Interviewer: What surface of the target does the binder cover?

Designer: A strand face and its neighbouring loops, with exposed hydrophobic side chains bordered by arginines, on the molybdopterin synthase sulfur carrier subunit from Pyrodictiaceae. The structures and binding changes discussed here are all computed, not measured.

Interviewer: The target sequence is MAGVRVRLVSLLREAVGGQQELELELGGDGATLGEVLEKLFARHPRLRSLVEELERRGMQVVYLVNGRSASRDTRVGPGDEVVLLPPASGG

The starting binder, a 90-residue minibinder, is MSSYDEEALRKIEKAMRILKKLNVKNPEKKKELEKALKRIKRSSKRNSGVANLFLVLIENIREADKKKDEDDIDDLLDIALKSFEKRLNQ

The predicted pose of the binder on its target:
Amino acid sequence: MAGVRVRLVSLLREAVGGQQELELELGGDGATLGEVLEKLFARHPRLRSLVEELERRGMQVVYLVNGRSASRDTRVGPGDEVVLLPPASGG
Amino acid sequence: MSSYDEEALRKIEKAMRILKKLNVKNPEKKKELEKALKRIKRSSKRNSGVANLFLVLIENIREADKKKDEDDIDDLLDIALKSFEKRLNQ
């Protein structure tokens, strides 16, 4: 079963060694975005540290699932695409 | 209640103004994205969440343009256009 594709840009991409896209396997046919993020951060601790530092400063990373804004409760399945966008000039 | 519609409109208009000022190497993708924002502005898909998403995307493109990071600019344009297409096809 295909996993979840994760796209990273800008400083987030640097935290994973310049990889623009990663693939994560799900442990079944579905997960929450929060579970996907924990798997991602477990494999990429520098990315975890960066996201946590940004959020500590009130600079929220934006998550997309299949092109739509998502929260950690959003369901994610095989073949889905998750995008992490670094914070910009606030909104 | 009207504050959500006003906020969405304001964010879409801000995103459009930012995009218009950008001199990106791929003017065709820029034109497509400008058309997409105009459609969102006039459609029932104009809500705060959609507007915020596209404003964040456009602001990220602006930041990449400031850094002259052409790979990021192109990637972000693709992400934005894909996000628009996914919303239209749903």
């Amino acid at each position: 079963m295909a996993g979840v594709r994760v796209r990273l840009v800008s400083l987030l991409r640097e935290a994973v060694g310049g990889q623009q896209e990663l693939e994560l396997e799900l442990g079944g046919d579905g997960a929450t975005l929060g579970e996907v993020l924990e798997k991602l951060f477990a494999r990429h601790p520098r990315l975890r540290s960066l996201v946590e530092e940004l959020e500590r400063r009130g600079m929220q990373v934006v998550y997309l699932v299949n092109g739509r804004s998502a929260s950690r409760d959003t369901r994610v399945g095989p073949g889905d695409e998750v995008v992490l966008l670094p914070p910009a000039s606030g909104g | 209640m009207s504050s959500y519609d006003e906020e969405a409109l304001r964010k879409i208009e801000k995103a459009m103004r930012i995009l218009k000022k950008l001199n990106v190497k791929n003017p065709e993708k820029k034109k497509e994205l400008e058309k997409a924002l105009k459609r969102i502005k006039r459609s029932s898909k104009r809500n705060s969440g959609v507007a915020n998403l596209f404003l964040v995307l456009i602001e990220n493109i602006r930041e990449a343009d400031k850094k002259k990071d052409e790979d990021d600019i192109d990637d972000l344009l693709d992400i934005a256009l894909k996000s628009f297409e996914k919303r239209l096809n749903q």

Does the binder hold its target more or less avidly with alanine in place of Leu53, leucine in place of Glu59, lysine in place of Arg62 and threonine in place of Asp69?

Designer: About equally, by prediction, so the starting design remains the incumbent, our best so far. Ala53 keeps the contact with target Leu64 and adds Arg68. The salt bridge from position 69 to target Arg13 goes, but new hydrogen bonds to target Ser69 may compensate.

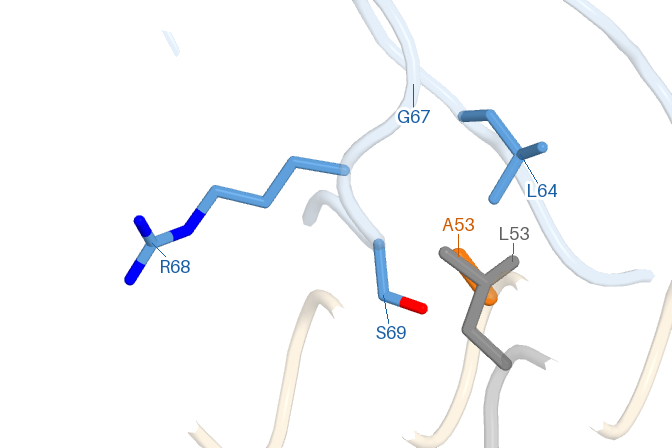
Alanine in place of Leu53 near target Leu64 and Arg68, with the old side chain gray, the new orange and target residues blue. Only one of the repeated predictions is pictured each time, with dashes for its possible hydrogen bonds; the text counts only contacts that most of the models share.

Interviewer: Weaker or stronger with isoleucine in place of Asp69, isoleucine in place of Asp72, glutamate in place of Asp75 and phenylalanine in place of Leu76?

Designer: Far weaker, as modelled, with no reliable placement. The aspartates had paired with target Arg13 and Arg7, and Leu76 had rested on target Val9. No single substitution can be blamed.

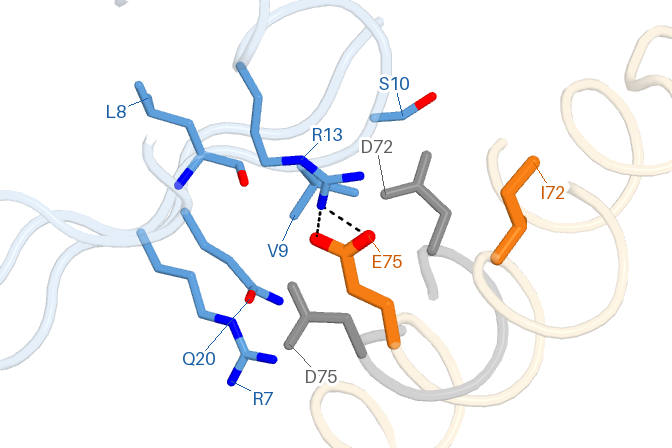
Glu75 and Ile72 near target Arg7, Arg13 and Gln20.

Interviewer: Should I expect a change from isoleucine in place of Val56, valine in place of Asp72, asparagine in place of Asp75 and threonine in place of Lys86?

Designer: Yes, a predicted change for the worse, and the docking is uncertain. Removing both acids that face target Arg7 and Arg13 may contribute.

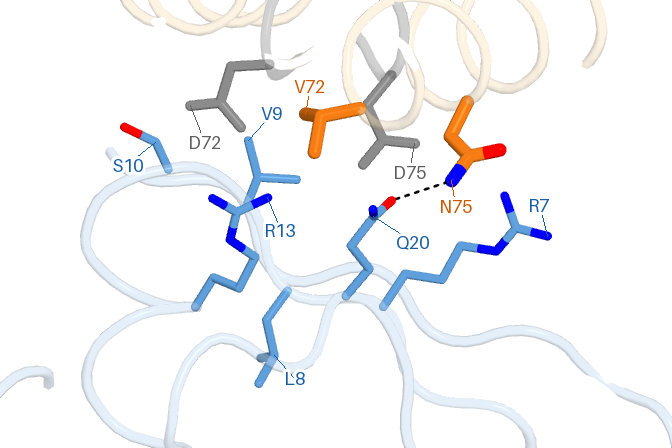
Asn75 and Val72 near target Arg7, Ser10 and Arg13.

Interviewer: How does binding shift, if at all, with valine in place of Ile73?

Designer: It hardly shifts in the prediction. Neither side chain steadily touches the target.

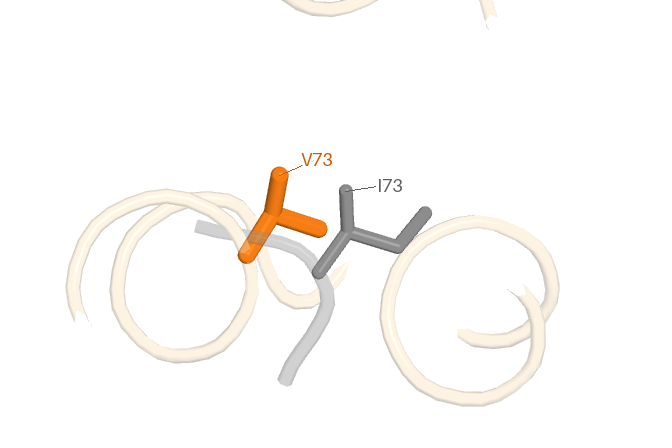
Valine in place of Ile73, with no target residue close enough to draw.

Interviewer: Is alanine in place of Lys86 likely to make the binder stickier?

Designer: Yes, predicted stickier, and this mutant becomes the incumbent. Lysine only grazed target Asn66 and Arg68. Alanine settles against target Gly67 and Arg68, and its backbone hydrogen-bonds to Arg68. Presumably a small, uncharged residue lets the helix approach this positive loop.

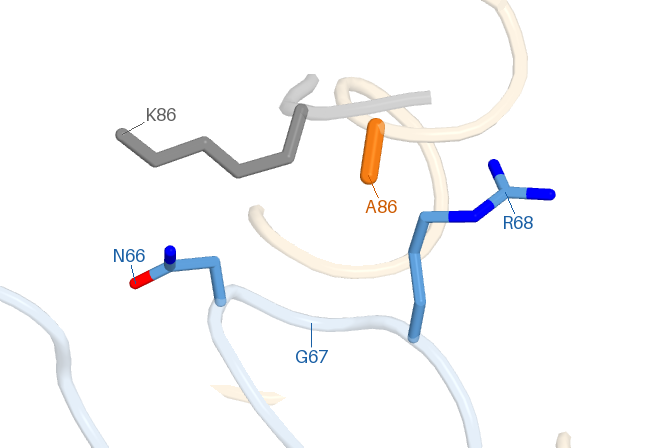
Alanine in place of Lys86 beside target Asn66, Gly67 and Arg68.

Interviewer: Is it a better binder with valine in place of Arg62, leucine in place of Asp69, glutamate in place of Leu76 and lysine in place of Ile79?

Designer: No, a far worse one by prediction, with no dependable arrangement. Leu76 and Ile79 had covered target Val9 and Val83, where burying charges is probably costly.

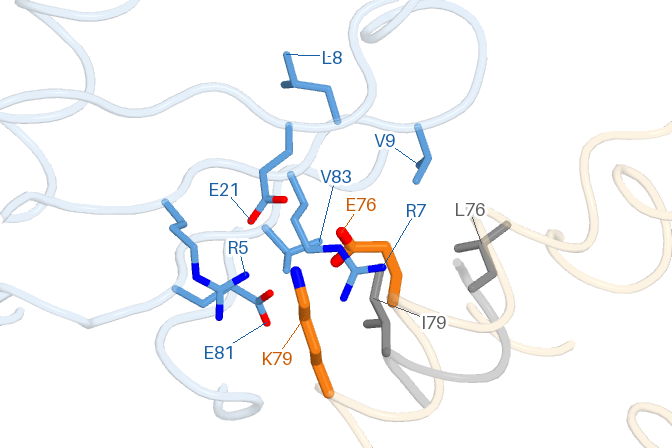
Lys79 and Glu76 near target Arg7, Val9 and Val83.

Interviewer: More or less avid with lysine in place of Glu28?

Designer: Equally avid, as computed. The charge reverses on the second helix, away from the interface.

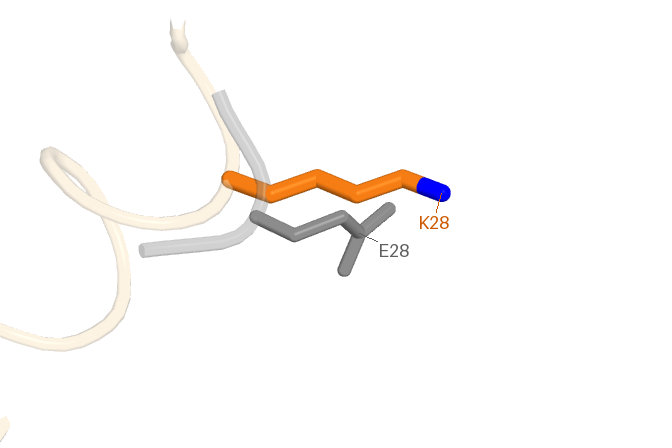
Lysine in place of Glu28, with no target residue nearby.

Interviewer: Weaker or stronger with tyrosine in place of Leu76?

Designer: Predicted weaker. The ring reaches beyond target Val9 to Leu85 and Pro86, but binder Asn60 stops nestling against Pro86, and binder Asp72 loses its hydrogen bond to the target's Ser10 backbone. The bulk seems to displace useful neighbours.

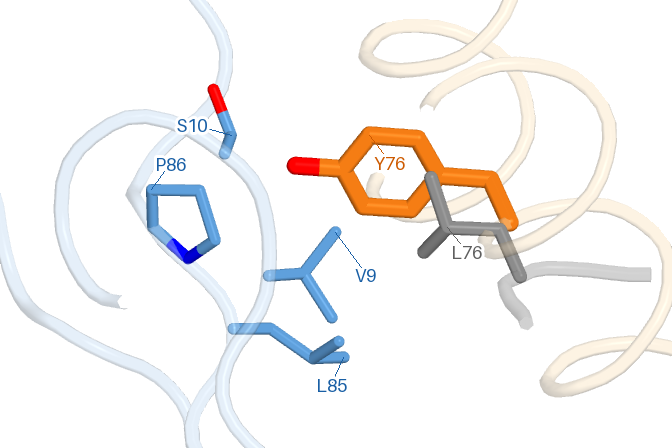
Tyrosine in place of Leu76 beside target Val9, Leu85 and Pro86.

Interviewer: Is binding left intact by glutamine in place of Lys14, isoleucine in place of Leu57, methionine in place of Leu76 and glycine in place of Ser83?

Designer: No, it is modelled as worse. Positions 57 and 76 keep their partners, target Leu85 and Val9. Glycine gives up the serine's hydrogen bond to the target's Gly67 backbone, a plausible but unisolated cause.

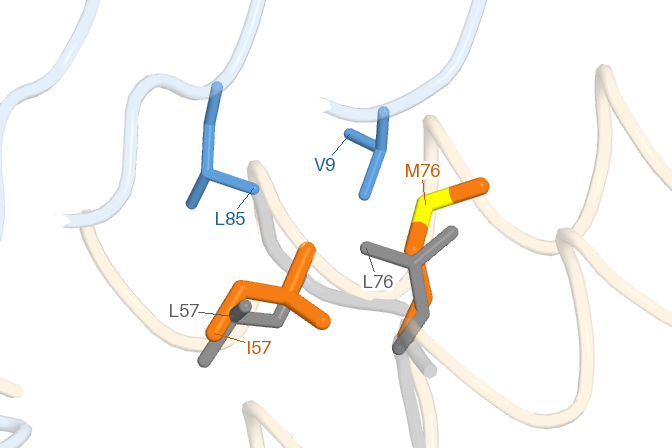
Met76 and Ile57 near target Val9 and Leu85.

Interviewer: How does binding shift with tryptophan in place of Leu57, threonine in place of Asp69, glutamate in place of Asp72 and arginine in place of Leu76?

Designer: Sharply downward in the prediction, with no trustworthy fit. Tryptophan may crowd target Leu85, and arginine brings charge to target Val9's hydrophobic patch.

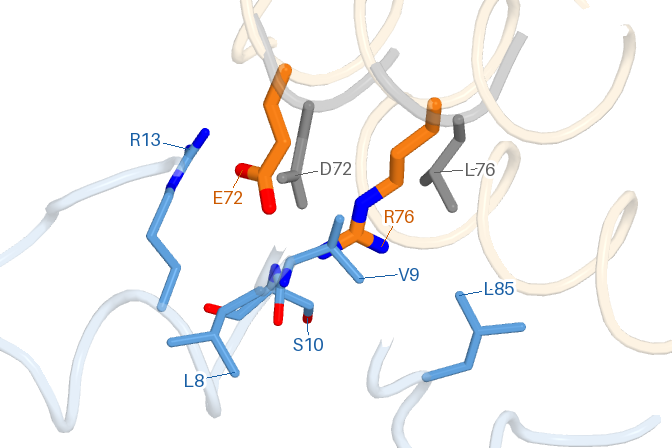
Glu72 and Arg76 near target Val9, Ser10 and Arg13.

Interviewer: Is it likely stickier with methionine in place of Leu57, glutamine in place of Arg62, phenylalanine in place of Ile79 and arginine in place of Lys82?

Designer: No, predicted much less sticky, and its position is unresolved. Ile79 had fitted against target Arg7 and Val83, where a ring may be too large.

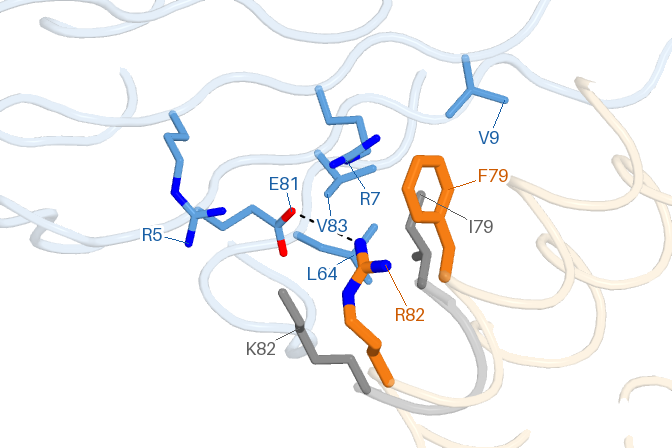
Phe79 and Arg82 near target Arg7, Glu81 and Val83.

Interviewer: Does it improve with serine in place of Glu59, methionine in place of Asp72, glutamate in place of Asp75 and valine in place of Leu76?

Designer: It does, by prediction, and all these substitutions pass into the new incumbent. Met72 trades polar bonds for a snug fit along target Val9 and Arg13. Glu75 leaves target Arg7 and Gln20 to pair with Arg13, which binder Asp69 releases. Ser59 meets target Ala88, Val76 stays on Val9, and binder Asn60 joins it. The gain may come from better hydrophobic cover with Arg13 still paired, but the credit is shared.

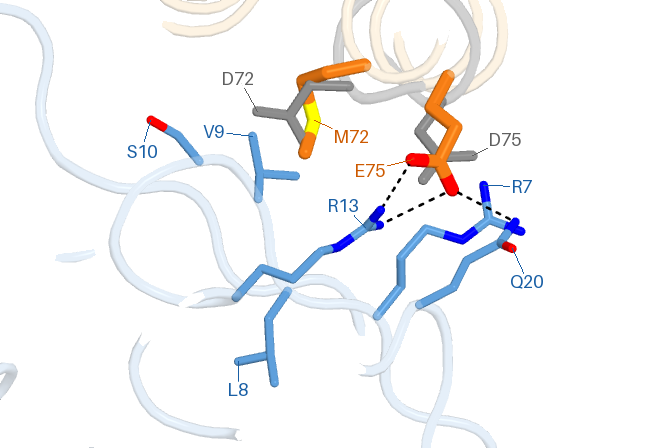
Met72 and Glu75 near target Arg7, Val9 and Arg13.

Interviewer: More or less avid with asparagine in place of Lys20, alanine in place of Leu57, glutamate in place of Met72 and lysine in place of Ala86?

Designer: Far less avid, as modelled. Ala57 no longer reaches target Leu85, and position 86 loses its backbone hydrogen bond to target Arg68. Glu72 bonds to target Ser10 and Arg13 but uncovers Val9.

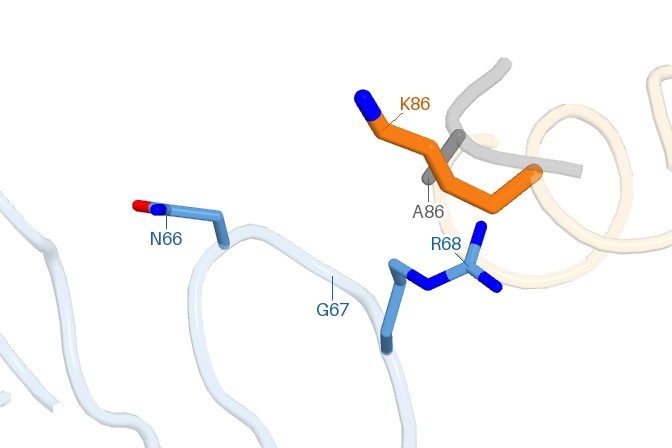
Lysine in place of Ala86 beside target Gly67 and Arg68.

Interviewer: Weaker or stronger with leucine in place of Met72?

Designer: Weaker in the prediction. Leucine only brushes target Val9 and Arg13, and binder Asn60 also loses Val9. Hydrophobicity alone seems insufficient without methionine's reach.

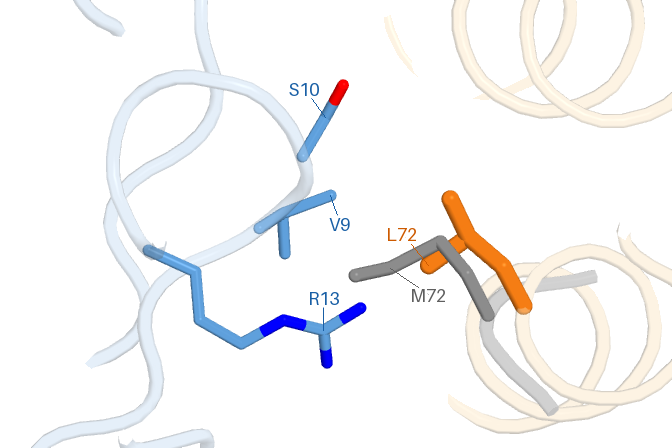
Leucine in place of Met72 near target Val9, Ser10 and Arg13.

Interviewer: Should I expect serine in place of Met1 to change binding?

Designer: Expect it to stay intact. The binder's first residue has no lasting target contact either way.

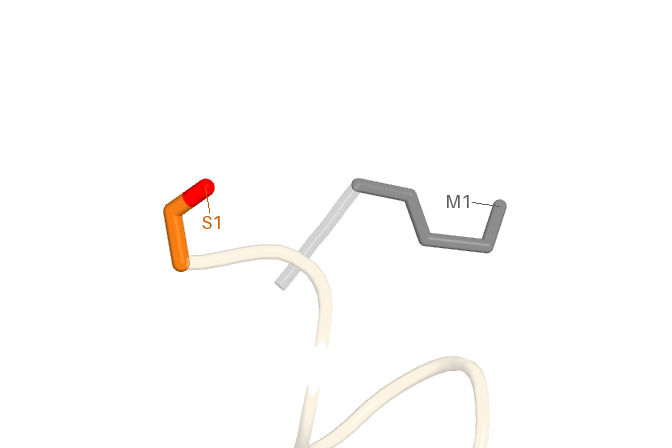
Serine in place of Met1, with no target residue in range.

Interviewer: How does binding shift with methionine in place of Leu53, phenylalanine in place of Leu57, tryptophan in place of Asn60 and aspartate in place of Gln90?

Designer: Steeply downward, as computed, without a credible complex. Tryptophan cannot reproduce Asn60's hydrogen bond to the target's Pro86 backbone in the same space, and the rings may overcrowd the area around target Leu85.

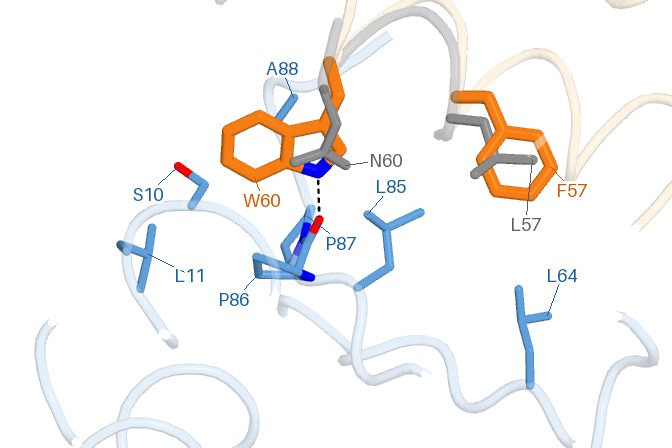
Trp60 and Phe57 near target Leu85, Pro86 and Ala88.

Interviewer: Is histidine in place of Asn52 likely to make it stickier?

Designer: No, predicted unchanged. Neither residue engages the target consistently.

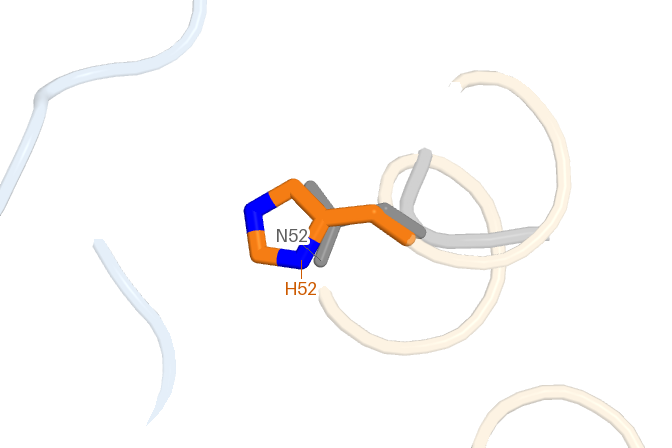
Histidine in place of Asn52, with no target residue close by.

Interviewer: Is it better with glutamate in place of Lys68, aspartate in place of Lys82, threonine in place of Ser83 and lysine in place of Ala86?

Designer: No, far worse by prediction. Asp82 turns a salt bridge with target Glu81 into a like-charge encounter. Thr83 and Lys86 lose the hydrogen bonds to target Gly67 and Arg68, and binder Ile79 leaves target Val83.

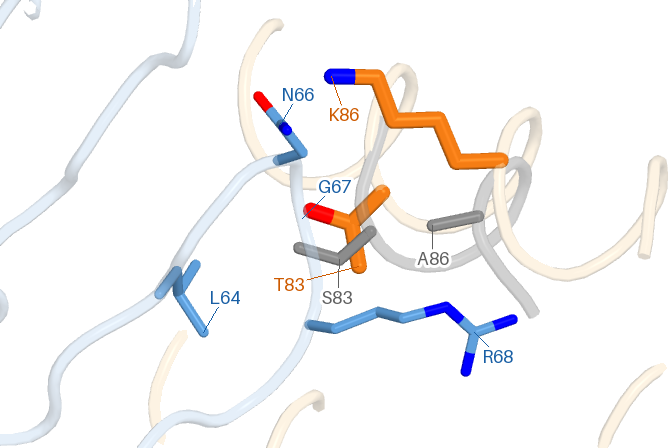
Lys86 and Thr83 near target Leu64, Gly67 and Arg68.

Interviewer: More or less avid with tyrosine in place of Met72?

Designer: About equally avid, as modelled, so the incumbent stays. The binder shifts, and tyrosine lies against target Ser10, Pro87 and Ala88, hydrogen-bonding to the Pro86 and Ala88 backbone. Lost contacts at binder Val56 and Asn60 perhaps offset that.

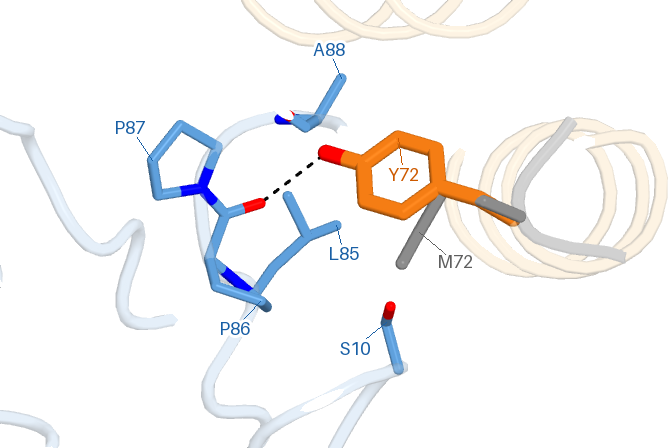
Tyrosine in place of Met72 near target Ser10, Pro86, Pro87 and Ala88.

Interviewer: Which design is best overall?

Designer: The one carrying Ser59, Met72, Glu75, Val76 and Ala86, predicted to bind far better than the start, with a confidently modelled interface. Its sequence is MSSYDEEALRKIEKAMRILKKLNVKNPEKKKELEKALKRIKRSSKRNSGVANLFLVLISNIREADKKKDEDMIDEVLDIALKSFEARLNQ

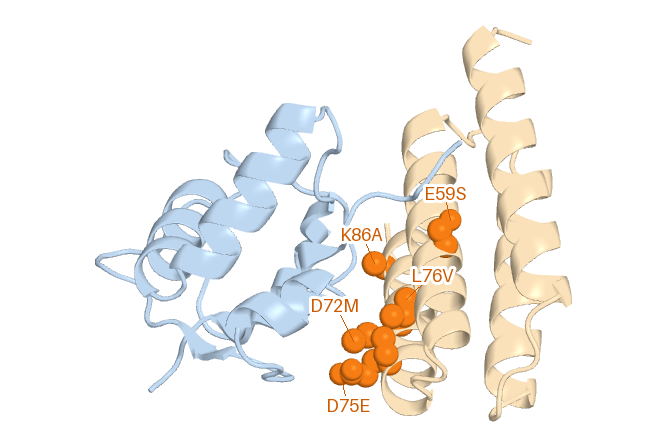
The final complex, with the target pale blue, the binder pale orange and side chains that differ from the start as orange spheres.

Interviewer: What does this target want from a binder?

Designer: The predictions favor moderately sized hydrophobic side chains from the binder's third and fourth helices: Leu53, Val56, Leu57, Val76 and Ile79 over target Val9, Val62, Leu64, Val83 and Leu85. Position 72 suits a long side chain, methionine or, in a shifted fit, tyrosine.

At the rim, they favor opposite charges: binder Glu75, Lys67 and Lys82 against target Arg13, Glu14 and Glu81. Binder Asn60 and Ser83 supply compact hydrogen-bonding groups for the target's backbone, and position 86 does best small and uncharged.

Avoid tyrosine at 76, leucine at 72 and lysine at 86. Less certainly, since these come only in combinations, avoid charges on the hydrophobic patch, rings at 57, 60 or 79, and an acid facing target Glu81.